The target is an ATP-binding protein from bacteria, or possibly just one domain of it. The site is a surface built mostly from beta strands, with a greasy middle and acidic loops along its border. The binder is a nanobody, numbered sequentially along its chain rather than by an antibody scheme.

Target sequence: MQQGESLTLEFKSDAKCLPDCDLIAAVVSLANTNGGSLILGVEGSGEVTGLHRKHQSMQGLSAFIANKTTPPVFVEVIGHQLDDCTIAQIIVQKSRQLISTSEDLLQHRRFVVA

Starting nanobody: QVQLVESGGGLVQAGASLRLSCAASGSISDYGFHIMGWYRQAPGKQRELVAAIGSSGSGTNYADSVKGRFTISRDRAKNMVYLQMNSLKPEDTAVYYCNFRYITPLGSESSWGQGTQVTVSS

In silico complex, binder last:
Amino acid sequence: MQQGESLTLEFKSDAKCLPDCDLIAAVVSLANTNGGSLILGVEGSGEVTGLHRKHQSMQGLSAFIANKTTPPVFVEVIGHQLDDCTIAQIIVQKSRQLISTSEDLLQHRRFVVA
Amino acid sequence: QVQLVESGGGLVQAGASLRLSCAASGSISDYGFHIMGWYRQAPGKQRELVAAIGSSGSGTNYADSVKGRFTISRDRAKNMVYLQMNSLKPEDTAVYYCNFRYITPLGSESSWGQGTQVTVSS
């Protein structure tokens, strides 16, 4: 179980509540490539802006991701606190199976056609 | 690993100002997103967050008790973090610690400084 390969650390803003499809697409991308973490609540500039109130439950985020991926992706979600706000780290393991979503399939039916 | 050295503490009268400095050294460039901050611990109390700042110099965070009086800032070129403390009160008396926390694909880790004493007399 030696993880000598480069794991990805990705950042997404949640200031305007990251749309469900974008959240799931990011997780699927990590699962289908090298795995890593998606950090929710940090701007592309590196500025910490925190989680939207909709995404304050770490268990809620993990359950949502499992329900919206096929086959289900089970992630660990860790909250990191700055007293004014929280950011979420979503740890995604690389999958041996190709992972998709209903939104991913719809857009990229597209993906299979490409 | 990151090593942290605090300076700037001392004994001052209530209402005075102090500026704390934290010099970070080591392999800082090996870390991506990280958070630096100041914590304090008064005798008999738990260590508490005072102020934090993200790696880009943005994303500041302050304890309610210091808002409007304290300002955290950083100089990325010099790997320095500063805490400007104005309008000091006796209840600000504590050992102040610098903290470096970095987020990895698999979790997070922290380094701590050894602390600098701030004493505010009435």

Every structure and binding effect described here is inferred by computation, not observed in an experiment. Each design is built on the baseline, the best sequence so far, and compared with it. At first that is the starting nanobody, which has no reliable placement on the target.

The first design combines p.Phe33Leu in CDR1 with p.Ser56Asp in CDR2, and it ranks about level with the baseline. It does find a pose, with the binder's Leu33 resting against target Phe11, Val42 and Leu82. The new Asp56, however, lies near target Asp83, and repulsion between the two acids may offset that hydrophobic contact. Neither edit is kept.

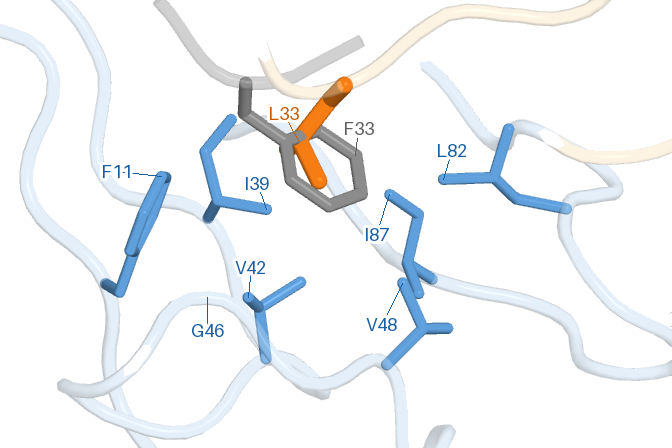
The p.Phe33Leu edit near target Phe11, Val42 and Leu82, with the old side chain in gray, the new one in orange and target residues in blue. Dashes in these pictures mark polar contacts in a single prediction; only those that persist from model to model count as bonds in the text.

With p.Ser58Trp and p.Thr60Tyr in CDR2 and p.Pro105Tyr in CDR3, predicted binding is weaker. Three large aromatic side chains give the nanobody no dependable pose, so there are no contacts to explain the drop.

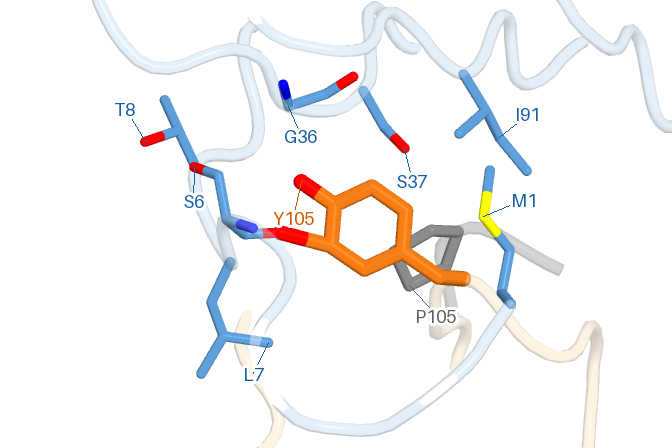
The p.Pro105Tyr edit near target Leu7, Thr8 and Ser37, with the old binder laid onto the new pose.

A design carrying p.Phe33Asp, p.Ala52Ile and p.Asn61Phe ranks lower. It trades a CDR1 ring for a charge and makes CDR2 greasier, but its placement stays uncertain and no single edit can be blamed.

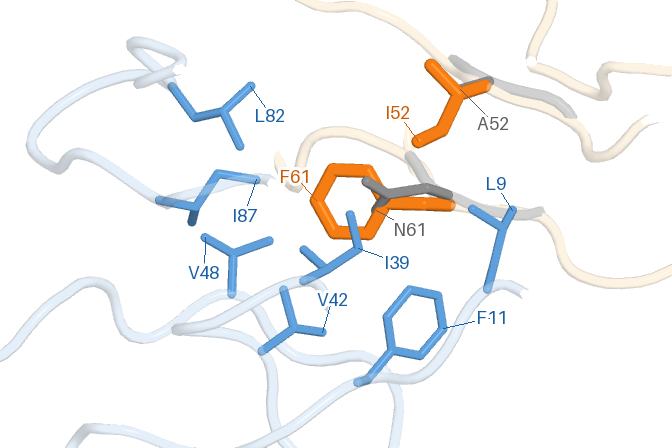
The p.Asn61Phe and p.Ala52Ile edits with target Phe11, Val48 and Leu82, the old binder laid onto the new pose.

Together, p.Ile35Lys, p.Asn61Met and p.Ile103Lys are expected to hurt. Hydrophobic side chains in CDR1 and CDR3 become long, charged ones, which are costly to bury. That is only a possible reason, since this design also fails to settle on the target.

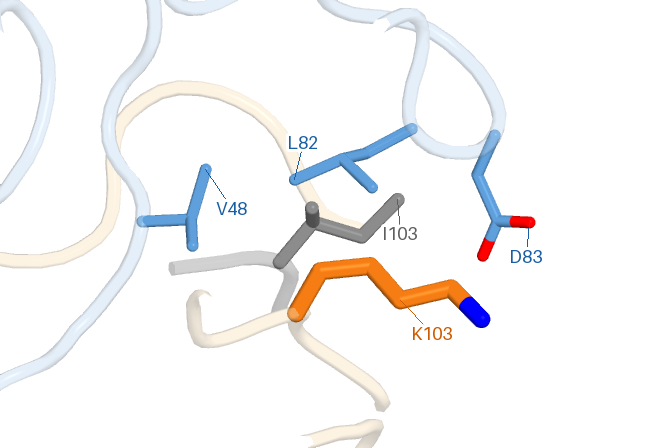
The p.Ile103Lys edit near target Val48, Leu82 and Asp83, with the old binder laid onto the new pose.

For the pair p.Ile35Leu and p.Pro105Leu, computed binding goes down. One edit reshapes a hydrophobic side chain and the other frees the CDR3 backbone from proline's ring. No trustworthy interface emerges, and the start remains the baseline.

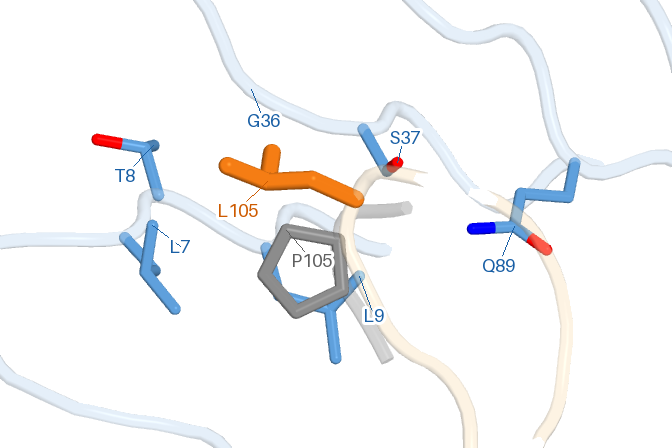
The p.Pro105Leu edit beside target Thr8, Ser37 and Gln89.

The combination of p.Ser58Asn, p.Arg101Gln and p.Gly107Thr ranks lower. These neutral, polar replacements in CDR2 and CDR3 leave the pose unresolved, so contacts offer no explanation.

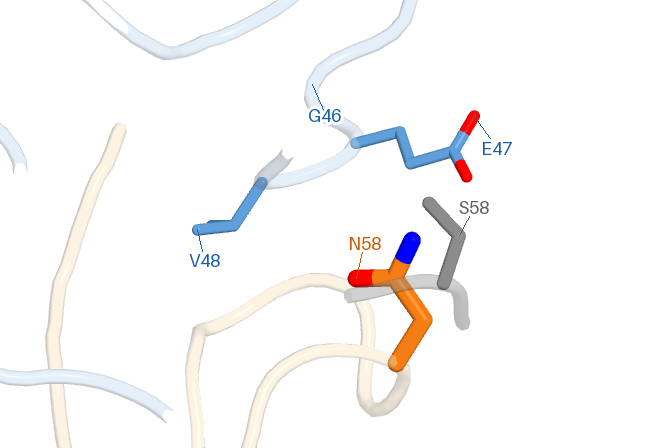
The p.Ser58Asn edit beside target Gly46, Glu47 and Val48.

With p.Asn61Lys, p.Arg101Trp and p.Ser108Ala, the modelled interface improves. The nanobody now has a defined position. Its CDR2 Lys61 lies against target Asp83 and forms a salt bridge with target Asp84, a natural match for an acidic loop. In CDR3, the broad ring of Trp101 covers target His80 and Leu82, and Ala108 also meets that histidine. Any of the edits could contribute, and all three pass into the new baseline.

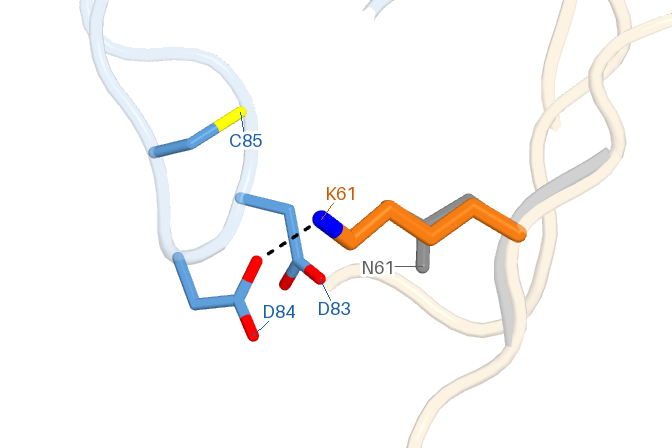
The p.Asn61Lys edit near target Asp83 and Asp84, with the old binder laid onto the new pose.

Adding p.Gly32Thr, p.Gly54Ser and p.Thr104Val makes predicted binding much stronger. The new side chains themselves do little at the interface. The binder's Thr32 and Ser54, replacing glycines with no steady contact, merely brush target Gly44 to Gly46 and Val48, respectively. Its Val104 grazes target Ser37 and Gln89, whereas the threonine made a backbone hydrogen bond to that glutamine.

The larger change is a shift in pose. The binder's Phe33 gains contact with target Ile87, its Ser56 meets target Glu47, and its Ser58 hydrogen-bonds to the backbone of target Val48. The Lys61 salt bridge is lost, as is Trp101's contact with target Leu82. Replacing flexible glycines may steady the loops in a better arrangement, though no edit is tested alone. This design becomes the baseline.

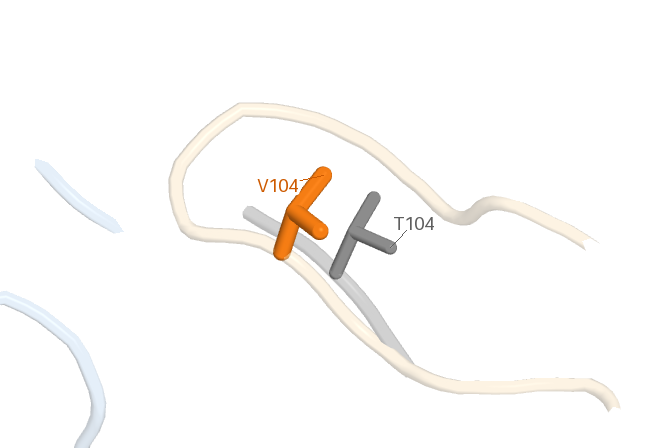
The p.Thr104Val edit, with no target residue close enough to be drawn.

The edits p.Gly59Ser, p.Tyr102Trp and p.Leu106Arg are expected to hurt. The binder's Leu106 sat against target Gly36 and Ile91, while Arg106 keeps the isoleucine contact and forms a salt bridge with target Glu76. Its Ser59 leans on target Glu47, and position 102 still has no steady partner. The pose moves, restoring the Lys61 salt bridge but breaking Ser58's hydrogen bond and parting Phe33 from target Gly46. The added charge pairs apparently do not repay those losses, and the baseline stands.

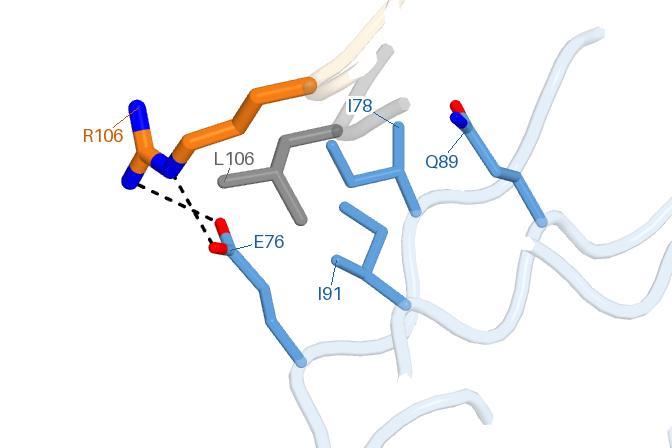
The p.Leu106Arg edit near target Glu76 and Ile91, with the old binder laid onto the new pose.

When p.Ser29Thr, p.Asp30Leu and p.Pro105Leu come together, the modelled interface deteriorates sharply. The two CDR1 positions had little or no contact to lose. The binder's Pro105, though, nestled against target Thr8 and made backbone hydrogen bonds with target Ser37. Leu105 has only a backbone bond to target Gln89, and in the shifted pose CDR2 loses its hydrogen bonds to target Val48 and Asp83. Proline's rigidity plausibly holds CDR3 in a shape that suits the target strand.

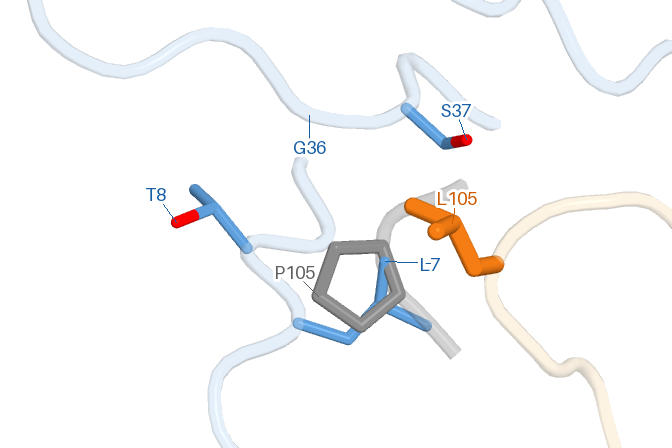
The p.Pro105Leu edit beside target Thr8, Gly36 and Ser37.

A design with p.Ser29Ile and p.Ile35Ala ranks far lower. It no longer docks reliably, although the binder's Ser29 had no steady contact and its Ile35 only skimmed target Leu82. Such sparse contacts do not explain the fall. Perhaps the isoleucine supports the nanobody's own loops.

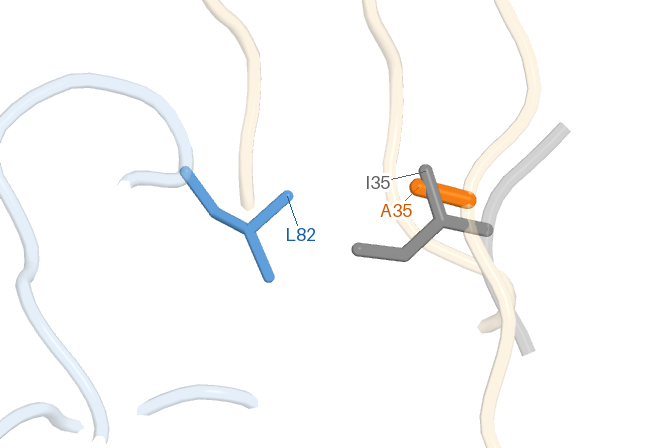
The p.Ile35Ala edit beside target Leu82.

Computed binding goes down steeply with p.Ser58Asp and p.Gly107Arg. Both edits alter hydrogen-bonding positions: the binder's Ser58 bonded to the backbone of target Val48, and the backbone of its Gly107 to target Gln89. Aspartate cannot donate a hydrogen bond as serine does, and would sit near target Glu47, while arginine needs far more room than glycine. Either could account for the loss of a reliable pose.

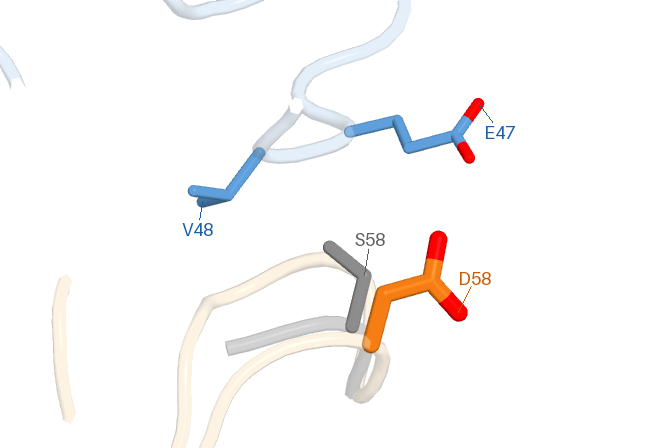
The p.Ser58Asp edit near target Glu47 and Val48, with the variant laid onto the earlier design's pose.

The pair p.Ser29Thr and p.Ile103Phe ranks higher. The binder's Ile103 packed against target Ile39, but Phe103 spreads across target Leu9, Phe11, Ile39, His80, Ile87 and Gln89. A flat aromatic ring suits this broad, largely hydrophobic patch. Position 29 still has no steady contact, so the phenylalanine is the likelier source of the gain, although it is not isolated. The binder's Ser56 loosens its contact with target Glu47, and both edits join the baseline.

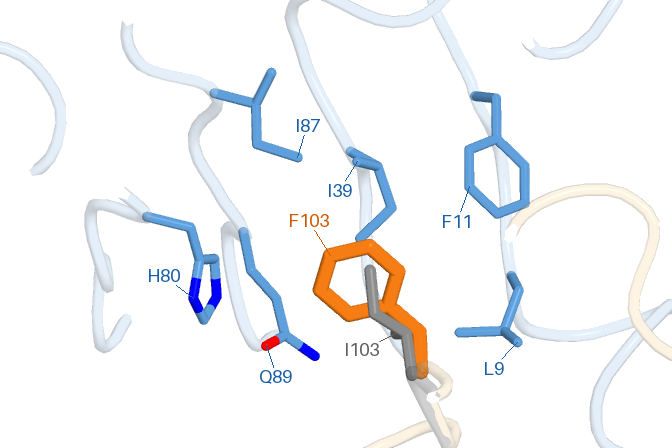
The p.Ile103Phe edit among target Leu9, Phe11, Ile39, His80, Ile87 and Gln89.

With p.Ser56Leu, p.Thr60Met and p.Pro105Thr, predicted binding is much weaker. The binder's Leu56 reaches target Met1, Phe11 and Gly46, where serine had only light contacts. But Met60 lacks the backbone pairing that Thr60 had with target Asp83, and Thr105 loses proline's hydrogen bonds with target Ser37. As the pose slides, the binder's Phe33 leaves target Val48 and Ile87, and its Ser58 bond breaks. The Lys61 salt bridge reappears, again in a lower-ranked design, which suggests that it matters less than the close fit it replaces.

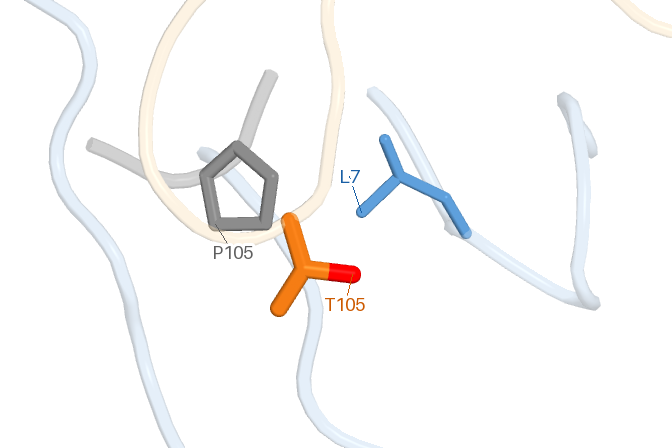
The p.Pro105Thr edit near target Leu7, with the old binder laid onto the new pose.

Two CDR2 edits, p.Ser56Asn and p.Ser58Gln, are expected to hurt considerably. The binder's Asn56 brushes the same target loop as serine did, but its Gln58 only grazes target Glu47 and makes no bond to target Val48. Elsewhere, the binder's Lys61, Tyr62 and Leu106 lose contacts with target Leu82, Asp83 and Gly36, respectively. Being polar seems insufficient here, and serine's short reach may be what fits.

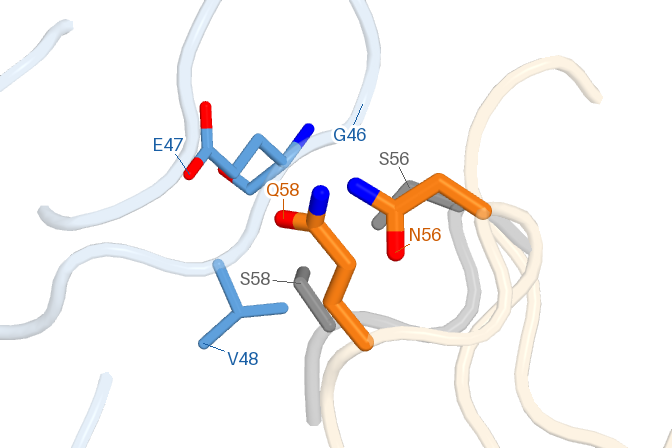
The p.Ser56Asn and p.Ser58Gln edits beside target Gly46, Glu47 and Val48.

The set p.Tyr31Arg, p.Ser56Thr and p.Phe103Asn ranks far below the baseline. The model can no longer place the nanobody with confidence. Since the binder's Tyr31 had no steady contact and its Ser56 only faint ones, suspicion falls on position 103, where a small polar amide is a poor substitute for a ring on a greasy patch.

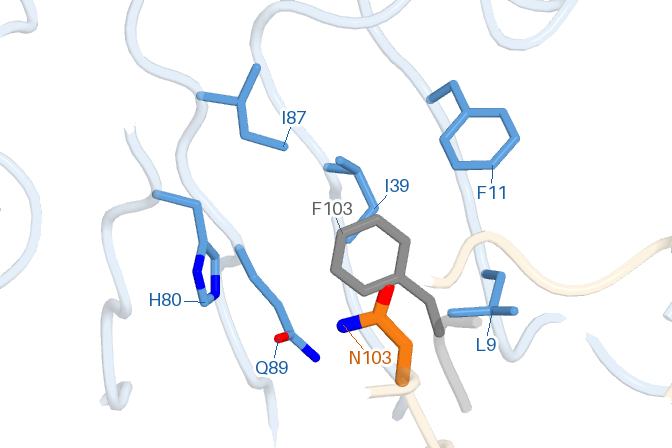
The p.Phe103Asn edit among target Leu9, Phe11, Ile39 and Ile87.

Under p.Tyr31Asn, p.Leu106Val and p.Gly107Val, the modelled interface deteriorates severely. No dependable pose survives. The binder's Leu106 had reached target Gly36, Ile91 and Gln93, and the shorter valine may fall short. At position 107, a branched side chain could disturb the backbone bond to target Gln89. Neither effect can be separated from the other, or from the loss of the binder's Tyr31.

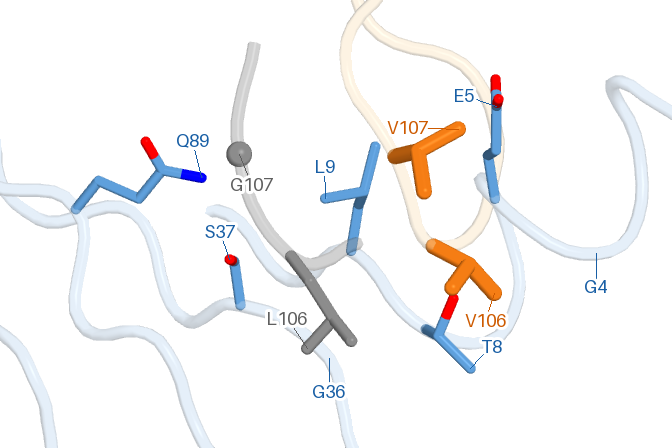
The p.Leu106Val and p.Gly107Val edits near target Gly36, Ser37 and Gln89, with the variant laid onto the earlier design's pose.

The best design overall is the baseline reached with p.Ser29Thr and p.Ile103Phe. It also carries p.Gly32Thr, p.Gly54Ser, p.Asn61Lys, p.Arg101Trp, p.Thr104Val and p.Ser108Ala. It ranks far above the start, and its interface is predicted with confidence.

Its sequence: QVQLVESGGGLVQAGASLRLSCAASGSITDYTFHIMGWYRQAPGKQRELVAAISSSGSGTKYADSVKGRFTISRDRAKNMVYLQMNSLKPEDTAVYYCNFWYFVPLGAESSWGQGTQVTVSS

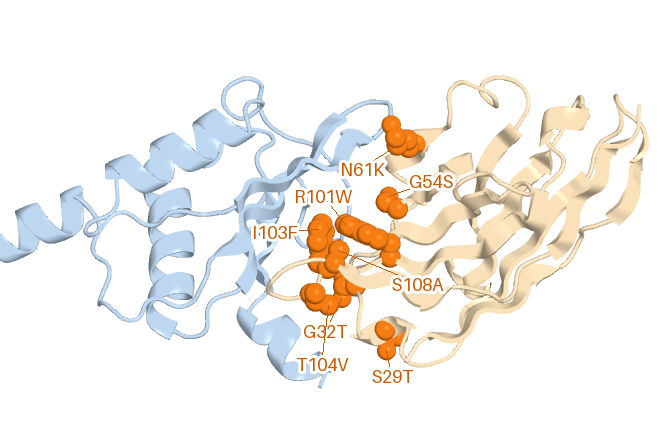
The whole final complex, with the target in pale blue, the binder in pale orange and side chains that differ from the start as orange spheres.

For this target, the predictions favor aromatic rings over the hydrophobic middle of the site. The binder's Phe103 covers the patch around target Leu9, Phe11 and Ile39, its Phe33 lies against target Phe11, Val42, Val48 and Ile87, and its Trp101 rests on target His80. Around them, the favored residues allow a close backbone fit. In CDR3, that means rigid Pro105 at target Ser37, hydrophobic Leu106 at target Ile91 and tiny Gly107 at target Gln89. In CDR2, short Ser58 bonds to target Val48, the backbones of Thr60 and Tyr62 engage target Asp83, and Lys61 lies along target Leu82 and Asp83.

Because the edits come in groups, each individual preference is an inference. Taken together, the predictions argue against polar or charged side chains at binder position 103, replacing Pro105, enlarging Ser58 or Gly107, and placing acids near the target's acidic loops. They also disfavor gaining a salt bridge at the expense of ring packing and backbone hydrogen bonds.